# Side-chain replacements in a nanobody designed against Diedel

The target is the Drosophila protein Diedel: MLFLSPLPQWLLLWLGLGTLLQQLRPTDGVCCPSRAIAFQLIDREDDCRLYDAKQSQNGICTMSICDDGTAVRGTYCGKGPCNIFGCNCENGCRKGNPLQIFQDYFGDYHIRQLHFV

The starting binder is a 118-residue nanobody: QVQLVETGGGLVQAGGSLRLSCATSGFHIKLSKAGWYRQAPGKERELVASISTRGRTNYADSVKGRFTISRDNAKNTISLEMNSLKPDDTAVYYCNIRDILRAFEENWGQGTQVTVSS

This is the structural model for those sequences.
């Protein structure tokens, strides 16, 4: 005579973990990565730290920006919080033409040779 | 720490002039958008003038032709030159600096009172 036994406790824990991990995985949703840029400084008294950027070997500044032309805070470029993979961000991604926006703020006065890397 | 200190406020007769100054420290204004705001009692804070990182200025309609915003990057200061003052210009004036690279970071001064008597 077979009794219907309840699911074992470790299976219930695994089912709960599976649903939690599914929320942590990237899905078909929208991801909001940053973009790496490079530029040179026009004023030789400036340095790349003015932009919180790294200086490469040839005196070129590199940094990551969001598509709205602003520096990345943390890892990703959501308007609101994202999952741990940078996807499904609340209210979507920061949007724009990042080179155009960054050039409009700083180009020809402060920086030159702005490009993606 | 970022600090903003407004000076130059006071009591002035209508038609007079004042120059407000905003001394800044703890960052470089060279990469910042800056502005002057004002708030009269019982009213919302309003933009008076702004200056971009490239030096482009923008003014409220109520102050165009009378007020001039300027920036001195070497002294790390923002100024507002106010001419032909009217009683309606009476307010607390605030300096505001927005770090362009950090889209959500704003810094405000404590404000300076401007009173224009008739």
């Amino acid at each position: 005579m077979l009794f219907l036994s309840p699911l074992p406790q470790w299976l219930l824990l695994w089912l709960g973990l599976g649903t939690l991990l599914q929320q942590l995985r990237p899905t078909d949703g929208v991801c909001c990565p940053s973009r790496a840029i490079a530029f040179q400084l026009i004023d030789r008294e400036d340095d790349c730290r003015l932009y919180d950027a790294k200086q490469s070997q040839n005196g070129i500044c590199t940094m990551s920006i969001c598509d709205d032309g602003t520096a990345v805070r943390g890892t990703y470029c959501g308007k609101g919080p994202c999952n741990i993979f940078g996807c499904n961000c609340e209210n979507g991604c920061r949007k724009g033409n990042p080179l155009q926006i960054f050039q409009d703020y700083f180009g020809d006065y402060h920086i030159r040779q702005l490009h993606f890397v | 720490q970022v600090q903003l200190v407004e000076t130059g406020g006071g009591l002035v007769q209508a038609g007079g002039s004042l120059r407000l100054s905003c001394a800044t420290s703890g960052f470089h204004i060279k990469l910042s958008k800056a502005g002057w705001y004002r708030q009269a009692p019982g009213k919302e804070r309003e933009l008076v003038a702004s200056i971009s990182t490239r030096g482009r200025t923008n003014y409220a309609d109520s102050v165009k032709g009378r007020f001039t915003i300027s920036r001195d990057n070497a002294k790390n200061t923002i100024s507002l030159e106010m001419n032909s003052l009217k009683p309606d210009d009476t307010a607390v004036y605030y300096c505001n600096i927005r770090d362009i690279l950090r889209a959500f970071e704003e810094n405000w001064g404590q404000g300076t009172q401007v009173t224009v008597s008739s």

The site on Diedel includes two helical stretches, Arg49 to Tyr51 and Ile101 to Phe106, both with hydrophobic side chains. Nearby loops supply Asp43, Asp46, Ala71, Arg73 and His110, among others. Numbering is sequential along each chain and follows no antibody scheme.

All structures and binding outcomes here are computed, and none is measured. Each variant is built on and compared with the reference, the best design so far. Replacements are always in the binder.

## Leu31Trp and Arg102Ser

Leu31Trp and Arg102Ser, placed in the starting design, seem unfavorable to predicted binding. In CDR1, Leu31 rests against the target's Leu50, Tyr51, Phe106 and His110, while in CDR3, Arg102 forms a salt bridge with the target's Asp52. The variant has no reliable pose. Tryptophan may be too bulky, and serine lacks the charge, so either could be responsible.

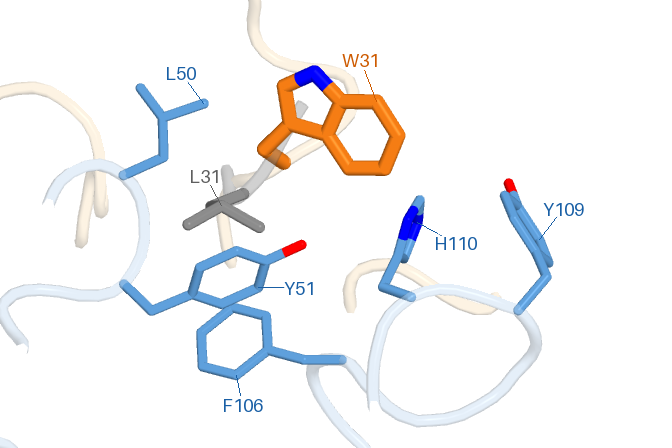
Leu31Trp near the target's Leu50, Tyr51, Phe106 and His110, with the old side chain gray, the new one orange and target residues blue. Each close-up shows one of several predicted models, with close polar atoms joined by dashes; the text counts only contacts that most of the models share.

## Leu101Asp

Leu101Asp is predicted to destabilize the complex. The binder's Leu101, in CDR3, nestles among the target's Tyr51, Phe102 and Phe106 and makes a backbone hydrogen bond with its Ala71. Aspartate yields no dependable pose, probably because burying a charge among aromatic rings means shedding water without compensation.

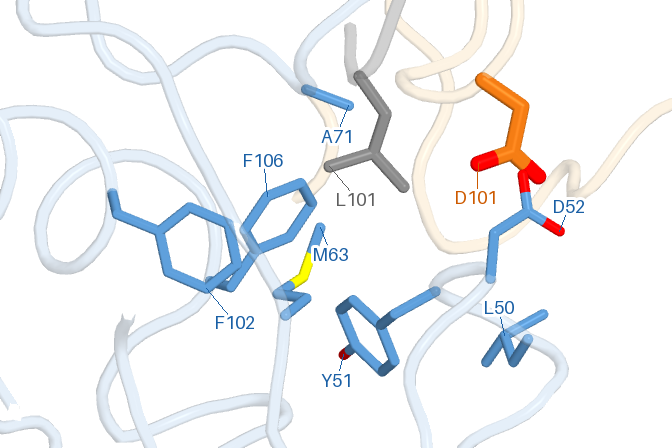
Leu101Asp, laid onto the earlier design's pose, near the target's Tyr51, Ala71, Phe102 and Phe106.

## Lys30Asn, Arg102Thr and Ala103His

The binder with Lys30Asn, Arg102Thr and Ala103His is expected to underperform the reference. Lys30 pairs with the target's Asp43 and Asp46, Arg102 pairs with its Asp52, and Ala103 lies against its Thr70. The new pose is uncertain. Losing positive charge opposite acidic residues is a plausible cause, as is crowding by histidine.

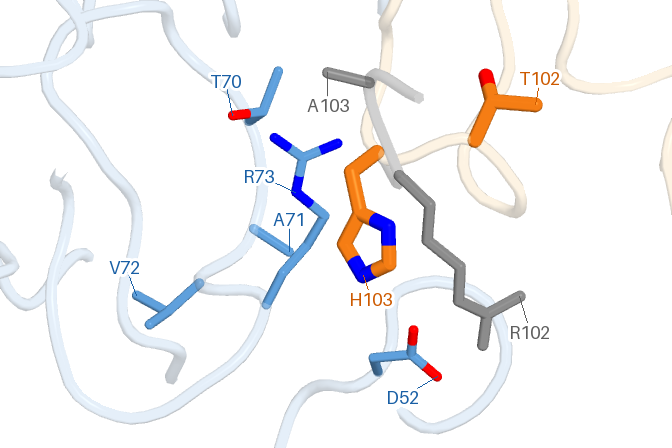
Ala103His and Arg102Thr near the target's Asp52, Thr70 and Arg73.

## Ile100Leu

Once Ile100Leu is in the sequence, predicted affinity is higher. Both side chains at this CDR3 position contact the target's Tyr105 and Phe106. Leucine branches farther from the backbone, which may let it settle better against the rings. The neighboring Leu101 also gains packing against the target's Ala71. This variant becomes the reference.

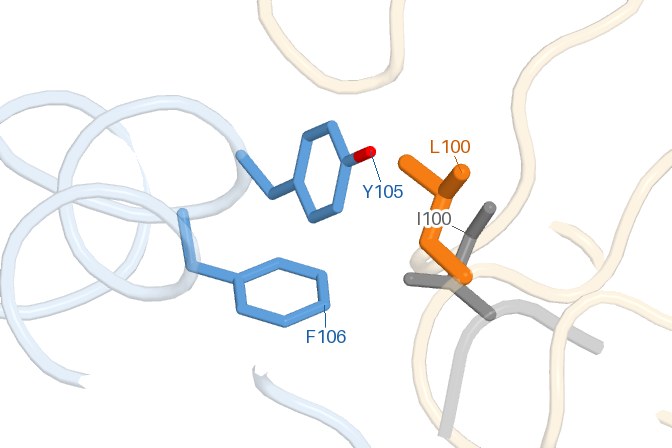
Ile100Leu beside the target's Tyr105 and Phe106.

## Arg56Gly, Leu100Phe and Leu101Trp

In modelled binding, Arg56Gly with Leu100Phe and Leu101Trp is a large step backward. Arg56, in CDR2, has no lasting target contact, whereas the leucines meet the target's Tyr51, Ala71, Tyr105 and Phe106. No trustworthy pose emerges. The larger rings may overfill the space, although no replacement is isolated.

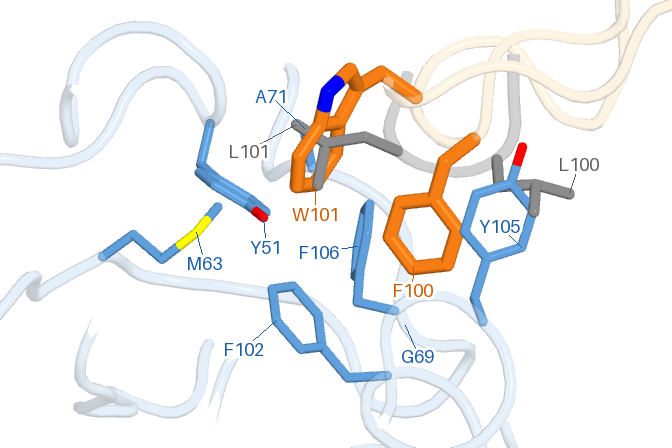
Leu101Trp and Leu100Phe near the target's Tyr51, Ala71, Tyr105 and Phe106.

## Leu31Ile and Lys33Asp

Together, Leu31Ile and Lys33Asp seem roughly inconsequential for predicted binding. Isoleucine keeps leucine's contacts with the target's Leu50, Tyr51 and Phe106. Asp33, in CDR1, touches and hydrogen-bonds to the target's Tyr105, where lysine had no regular partner. Added contacts do not guarantee a gain, and the reference stays.

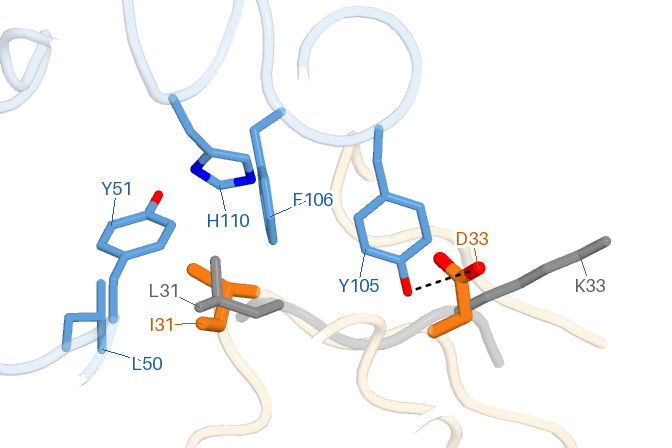
Leu31Ile and Lys33Asp near the target's Leu50, Tyr51, Tyr105 and Phe106.

## Leu100Pro

The computed effect of Leu100Pro is a less stable complex. Proline still touches the target's Tyr105 and Phe106, but the binder's Leu101 loses its packing against the target's Ala71. Proline's short reach and constrained backbone may fit CDR3 less well to this surface.

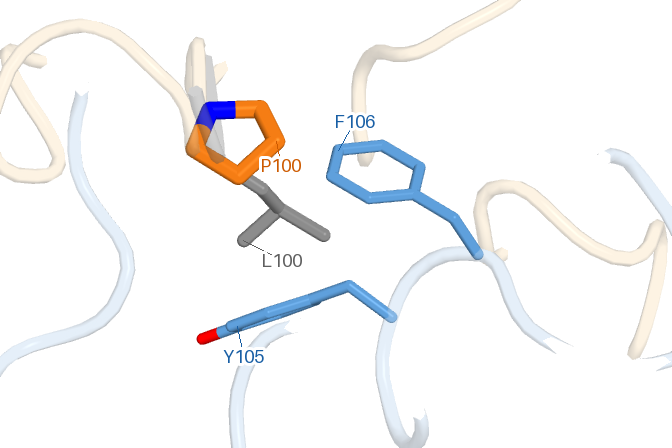
Leu100Pro beside the target's Tyr105 and Phe106.

## Leu31Ile and Arg98Ala

The binder with Leu31Ile and Arg98Ala is predicted to trail the reference. Ile31 preserves the hydrophobic contacts. Arg98, in CDR3, has no consistent target partner, and alanine even gains a backbone hydrogen bond to the target's Tyr105. The contacts offer little explanation, though arginine might help shape its own loop.

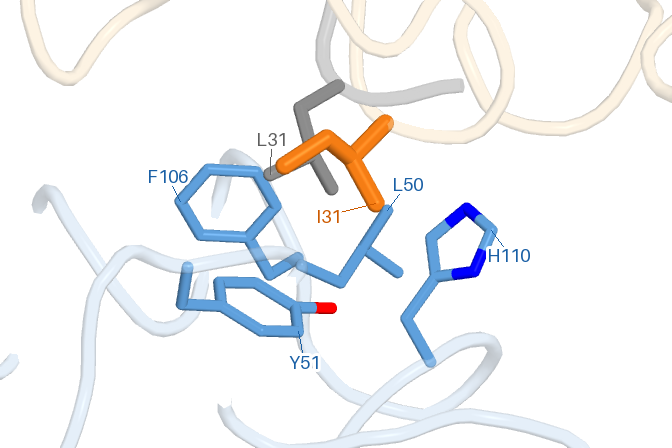
Leu31Ile near the target's Leu50, Tyr51, Phe106 and His110.

## Leu31Ile and Thr53Ser

With Leu31Ile and Thr53Ser in the sequence, expected affinity is lower. Ile31 again keeps leucine's partners. In CDR2, Thr53 lies against the target's Tyr105 and Phe106 and hydrogen-bonds to its His110. Serine, a methyl group smaller, loses Phe106 and the side-chain bond to His110, but bonds to the Tyr105 backbone. That exchange may be costly in this particular setting.

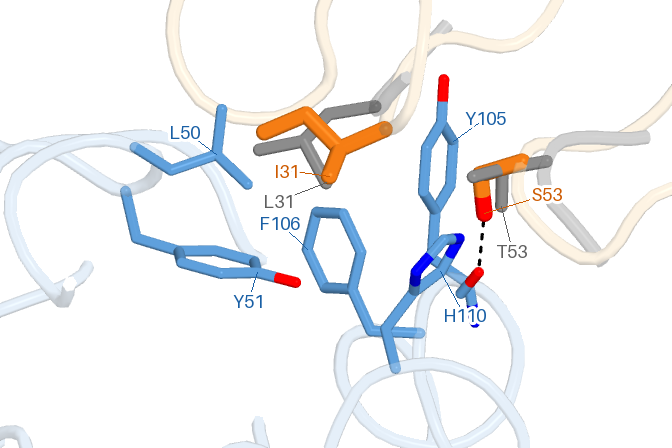
Thr53Ser and Leu31Ile near the target's Leu50, Tyr105, Phe106 and His110.

## Leu101Gly and Arg102Gly

For predicted binding, Leu101Gly with Arg102Gly is a major setback. In the reference, Leu101 contacts the target's Tyr51 and Ala71, and Arg102 binds its Asp52 and the backbone of its Leu50. Glycines remove both side chains and probably loosen the loop, and the model finds no convincing pose.

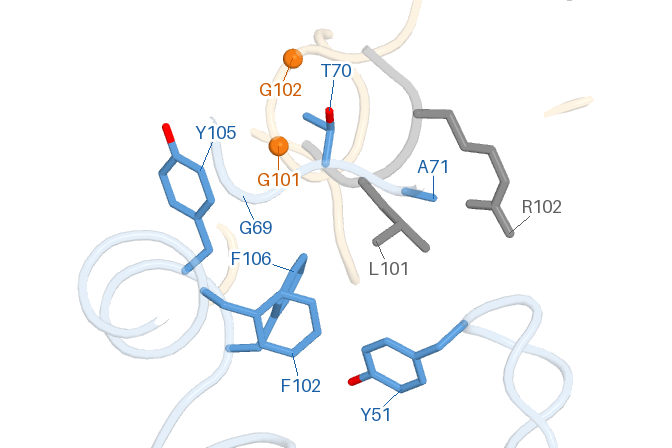
Leu101Gly and Arg102Gly, laid onto the earlier design's pose, near the target's Tyr51, Ala71 and Phe106.

## Leu101Val and Arg102Thr

Leu101Val and Arg102Thr appear strongly unfavorable to computed binding, and the pose is unresolved. Valine is hydrophobic but may be too short to reach the target's Tyr51 as leucine does. Threonine cannot replace arginine's salt bridge with the target's Asp52.

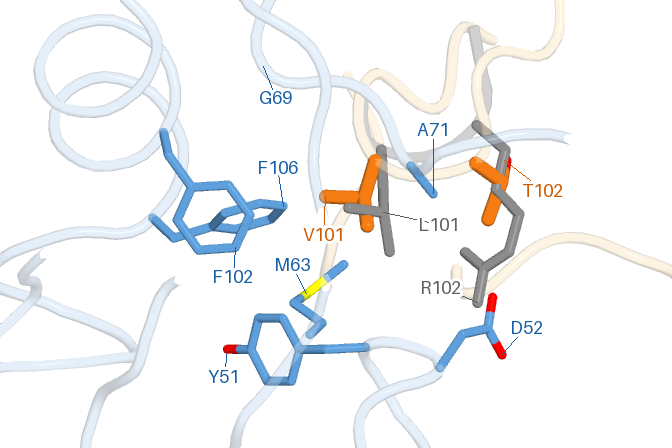
Leu101Val and Arg102Thr near the target's Tyr51, Asp52, Ala71 and Phe106.

## Leu101Val and Arg102Trp

Leu101Val with Arg102Trp is predicted to destabilize the complex greatly. Tryptophan offers bulk but no charge to the target's Asp52, and again no credible pose results. Since this variant shares Val101 with the previous one, the shortened side chain alone could account for both outcomes.

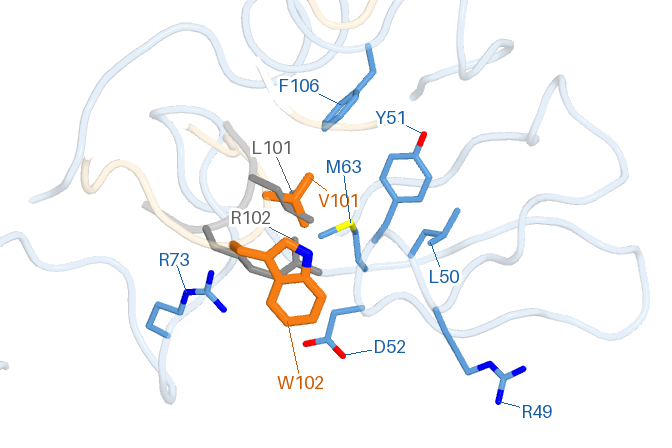
Leu101Val and Arg102Trp near the target's Leu50, Tyr51, Asp52 and Phe106.

## Lys33Asp, Arg54Gly and Ala103Gly

The binder with Lys33Asp, Arg54Gly and Ala103Gly is predicted to outbind the reference. Arg54, in CDR2, hydrogen-bonds to the target's backbone at Asp104 and Gly107 and leans on its Tyr105 and Tyr109. Glycine merely grazes the target's Tyr109 and His110. Position 33 has no persistent contact before or after, and position 103 only brushes the target's Thr70.

The contacts do not explain the gain, though glycines may relieve loop strain. All three replacements enter the reference.

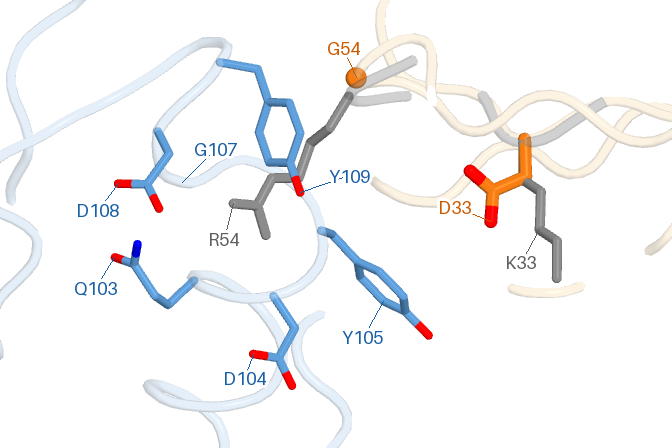
Arg54Gly and Lys33Asp near the target's Asp104, Tyr105, Gly107 and Tyr109.

## Leu31Ile and Ser32Leu

Once Leu31Ile and Ser32Leu are in place, modelled affinity rises. Ile31 adds the target's His110 to leucine's contacts. Leu32 reaches the target's Tyr105, which serine did not engage, and the binder's Asp33 now meets that tyrosine too. Covering the ring more fully is a plausible source of the gain, though neither replacement is tested alone. Both are carried forward.

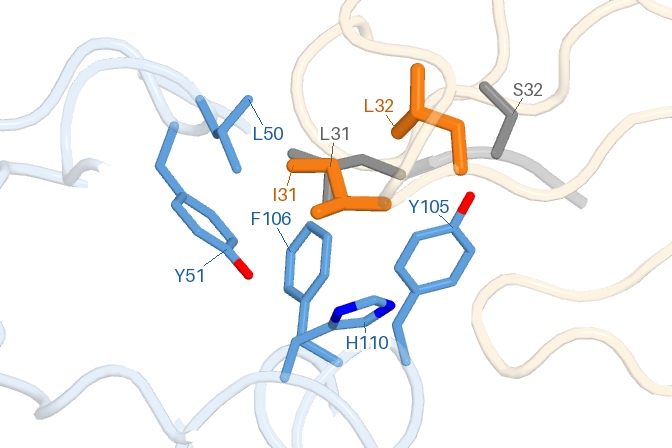
Leu31Ile and Ser32Leu near the target's Leu50, Tyr51, Tyr105 and His110.

## His28Arg and Thr57Ile

In predicted binding, His28Arg with Thr57Ile falls far behind the reference. In CDR1, His28 touches the target's Leu50 and hydrogen-bonds to the backbone of its Arg49. Arginine keeps the packing but moves the bond to the Leu50 backbone. Position 57, in CDR2, makes no stable contact either way. The binder's Leu32 loses the target's Tyr105 and Asp33 loses its bond there, suggesting that CDR1 shifts.

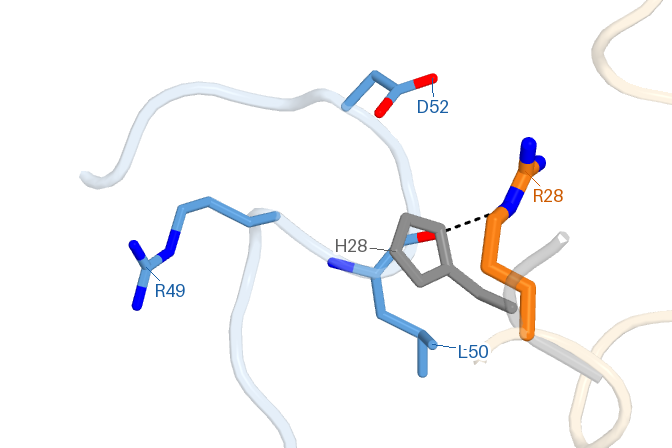
His28Arg near the target's Arg49, Leu50 and Asp52.

## His28Trp and Leu101Met

His28Trp and Leu101Met seem highly unfavorable to modelled binding, and the variant cannot be placed reliably. Tryptophan may crowd the target's Leu50. Methionine, though hydrophobic, lacks the branched shape that leucine presents to the target's Tyr51, Phe102 and Phe106. Their effects cannot be separated.

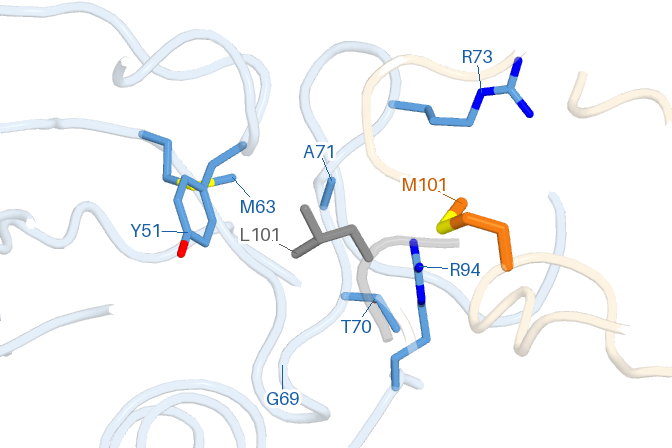
Leu101Met, laid onto the earlier design's pose, near the target's Tyr51, Met63 and Ala71.

## Thr53Ser and Arg56Lys

Thr53Ser with Arg56Lys is predicted to stabilize the complex. Serine gives up threonine's contacts with the target's Tyr105 and instead touches and hydrogen-bonds to its His110. Lysine drops arginine's hydrogen bond to the target's Tyr109. These contacts leave the gain largely unexplained. Thr53Ser was part of a poorer variant earlier, so its effect may depend on its neighbors, or Arg56Lys may be responsible. The pair joins the reference.

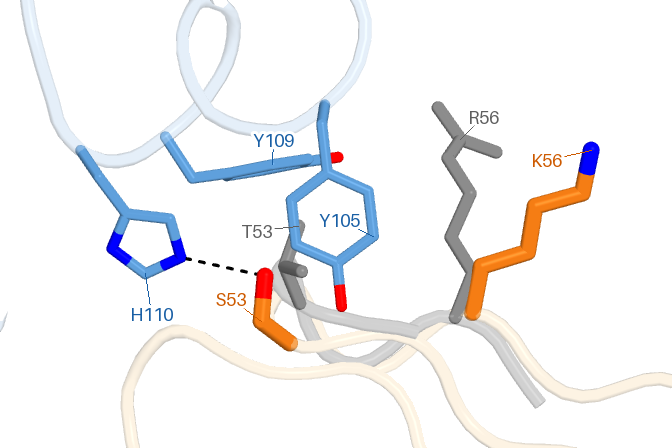
Thr53Ser and Arg56Lys near the target's Tyr105, Tyr109 and His110.

## His28Met and Arg98Val

The binder with His28Met and Arg98Val is expected to underperform the reference by a wide margin. Methionine still touches the target's Leu50, and valine keeps the backbone bond to its Tyr105. However, the binder's Phe104 leaves that tyrosine, and its Glu105 loses a salt bridge with the target's Arg73. CDR3 may be rearranging, at a cost that a regained bridge from Arg102 to the target's Asp52 does not offset.

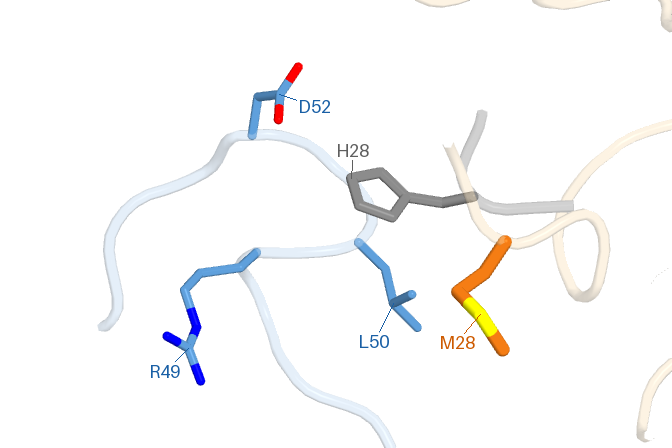
His28Met near the target's Arg49, Leu50 and Asp52.

## Gly54Val and Phe104Trp

With Gly54Val and Phe104Trp, predicted affinity drops. Valine sits more firmly against the target's Tyr109 than glycine does. In CDR3, however, Phe104 rests on the target's Tyr105, whereas tryptophan finds no lasting contact. The larger ring may not fit, or position 54 may need glycine's flexibility.

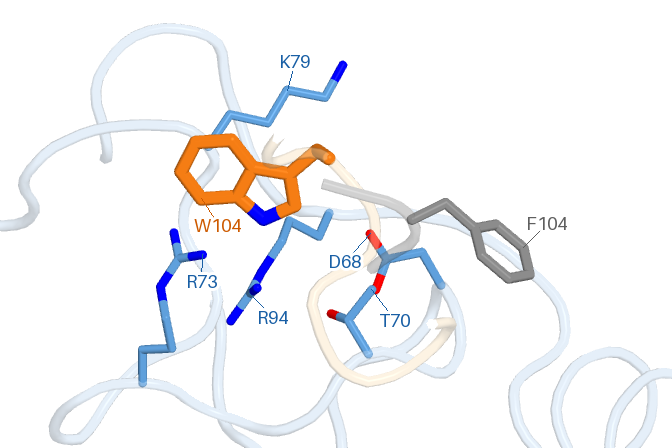
Phe104Trp, with the old binder laid onto the new pose, near the target's Asp68, Thr70 and Arg73.

## The resulting design

The best design overall is the reference formed with Thr53Ser and Arg56Lys: QVQLVETGGGLVQAGGSLRLSCATSGFHIKILDAGWYRQAPGKERELVASISSGGKTNYADSVKGRFTISRDNAKNTISLEMNSLKPDDTAVYYCNIRDLLRGFEENWGQGTQVTVSS

It also carries Leu31Ile, Ser32Leu, Lys33Asp, Arg54Gly, Ile100Leu and Ala103Gly. Its predicted binding is far better than the start's, and its interface is modelled with confidence.

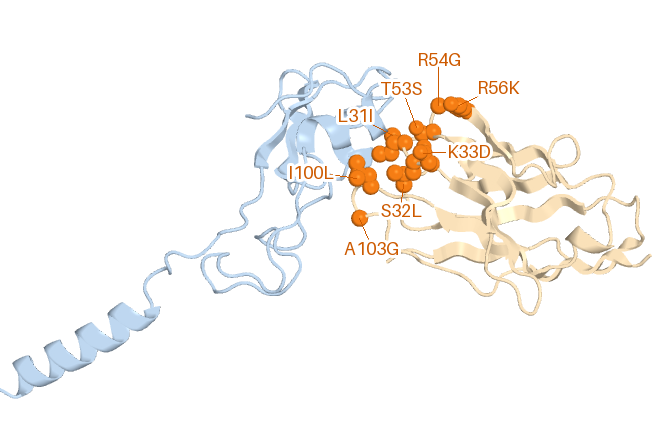
The whole final complex, with the target pale blue, the binder pale orange and side chains that differ from the start as orange spheres.

## What Diedel wants from a binder

The predictions favor medium-sized, branched hydrophobic side chains against the target's helices. The binder's Leu100 covers the target's Ile101, Phe102, Tyr105 and Phe106. Its Leu101 meets the target's Tyr51 and Phe106 and bonds to the Ala71 backbone. Isoleucine or leucine at binder position 31 covers the target's Leu50 and Tyr51, while the binder's Leu32, Asp33 and Phe104 gather around the target's Tyr105.

Around this core, the favored design pairs Lys30 with the target's Asp43 and Asp46, and Glu105 with the target's Arg73. It has small residues at binder positions 53, 54 and 103, with Ser53 bonding to the target's His110.

The predictions also favor keeping the binder's His28, Arg98 and Arg102, although these are only ever replaced alongside other residues. Arg102 ends up near the target's like-charged Arg73, so its value cannot simply be assigned to a salt bridge. The clearest things to avoid are aspartate at binder position 101 and proline at 100. Variants that shrink Leu101, or put large rings at 31, 100 or 101, also fare poorly in the models.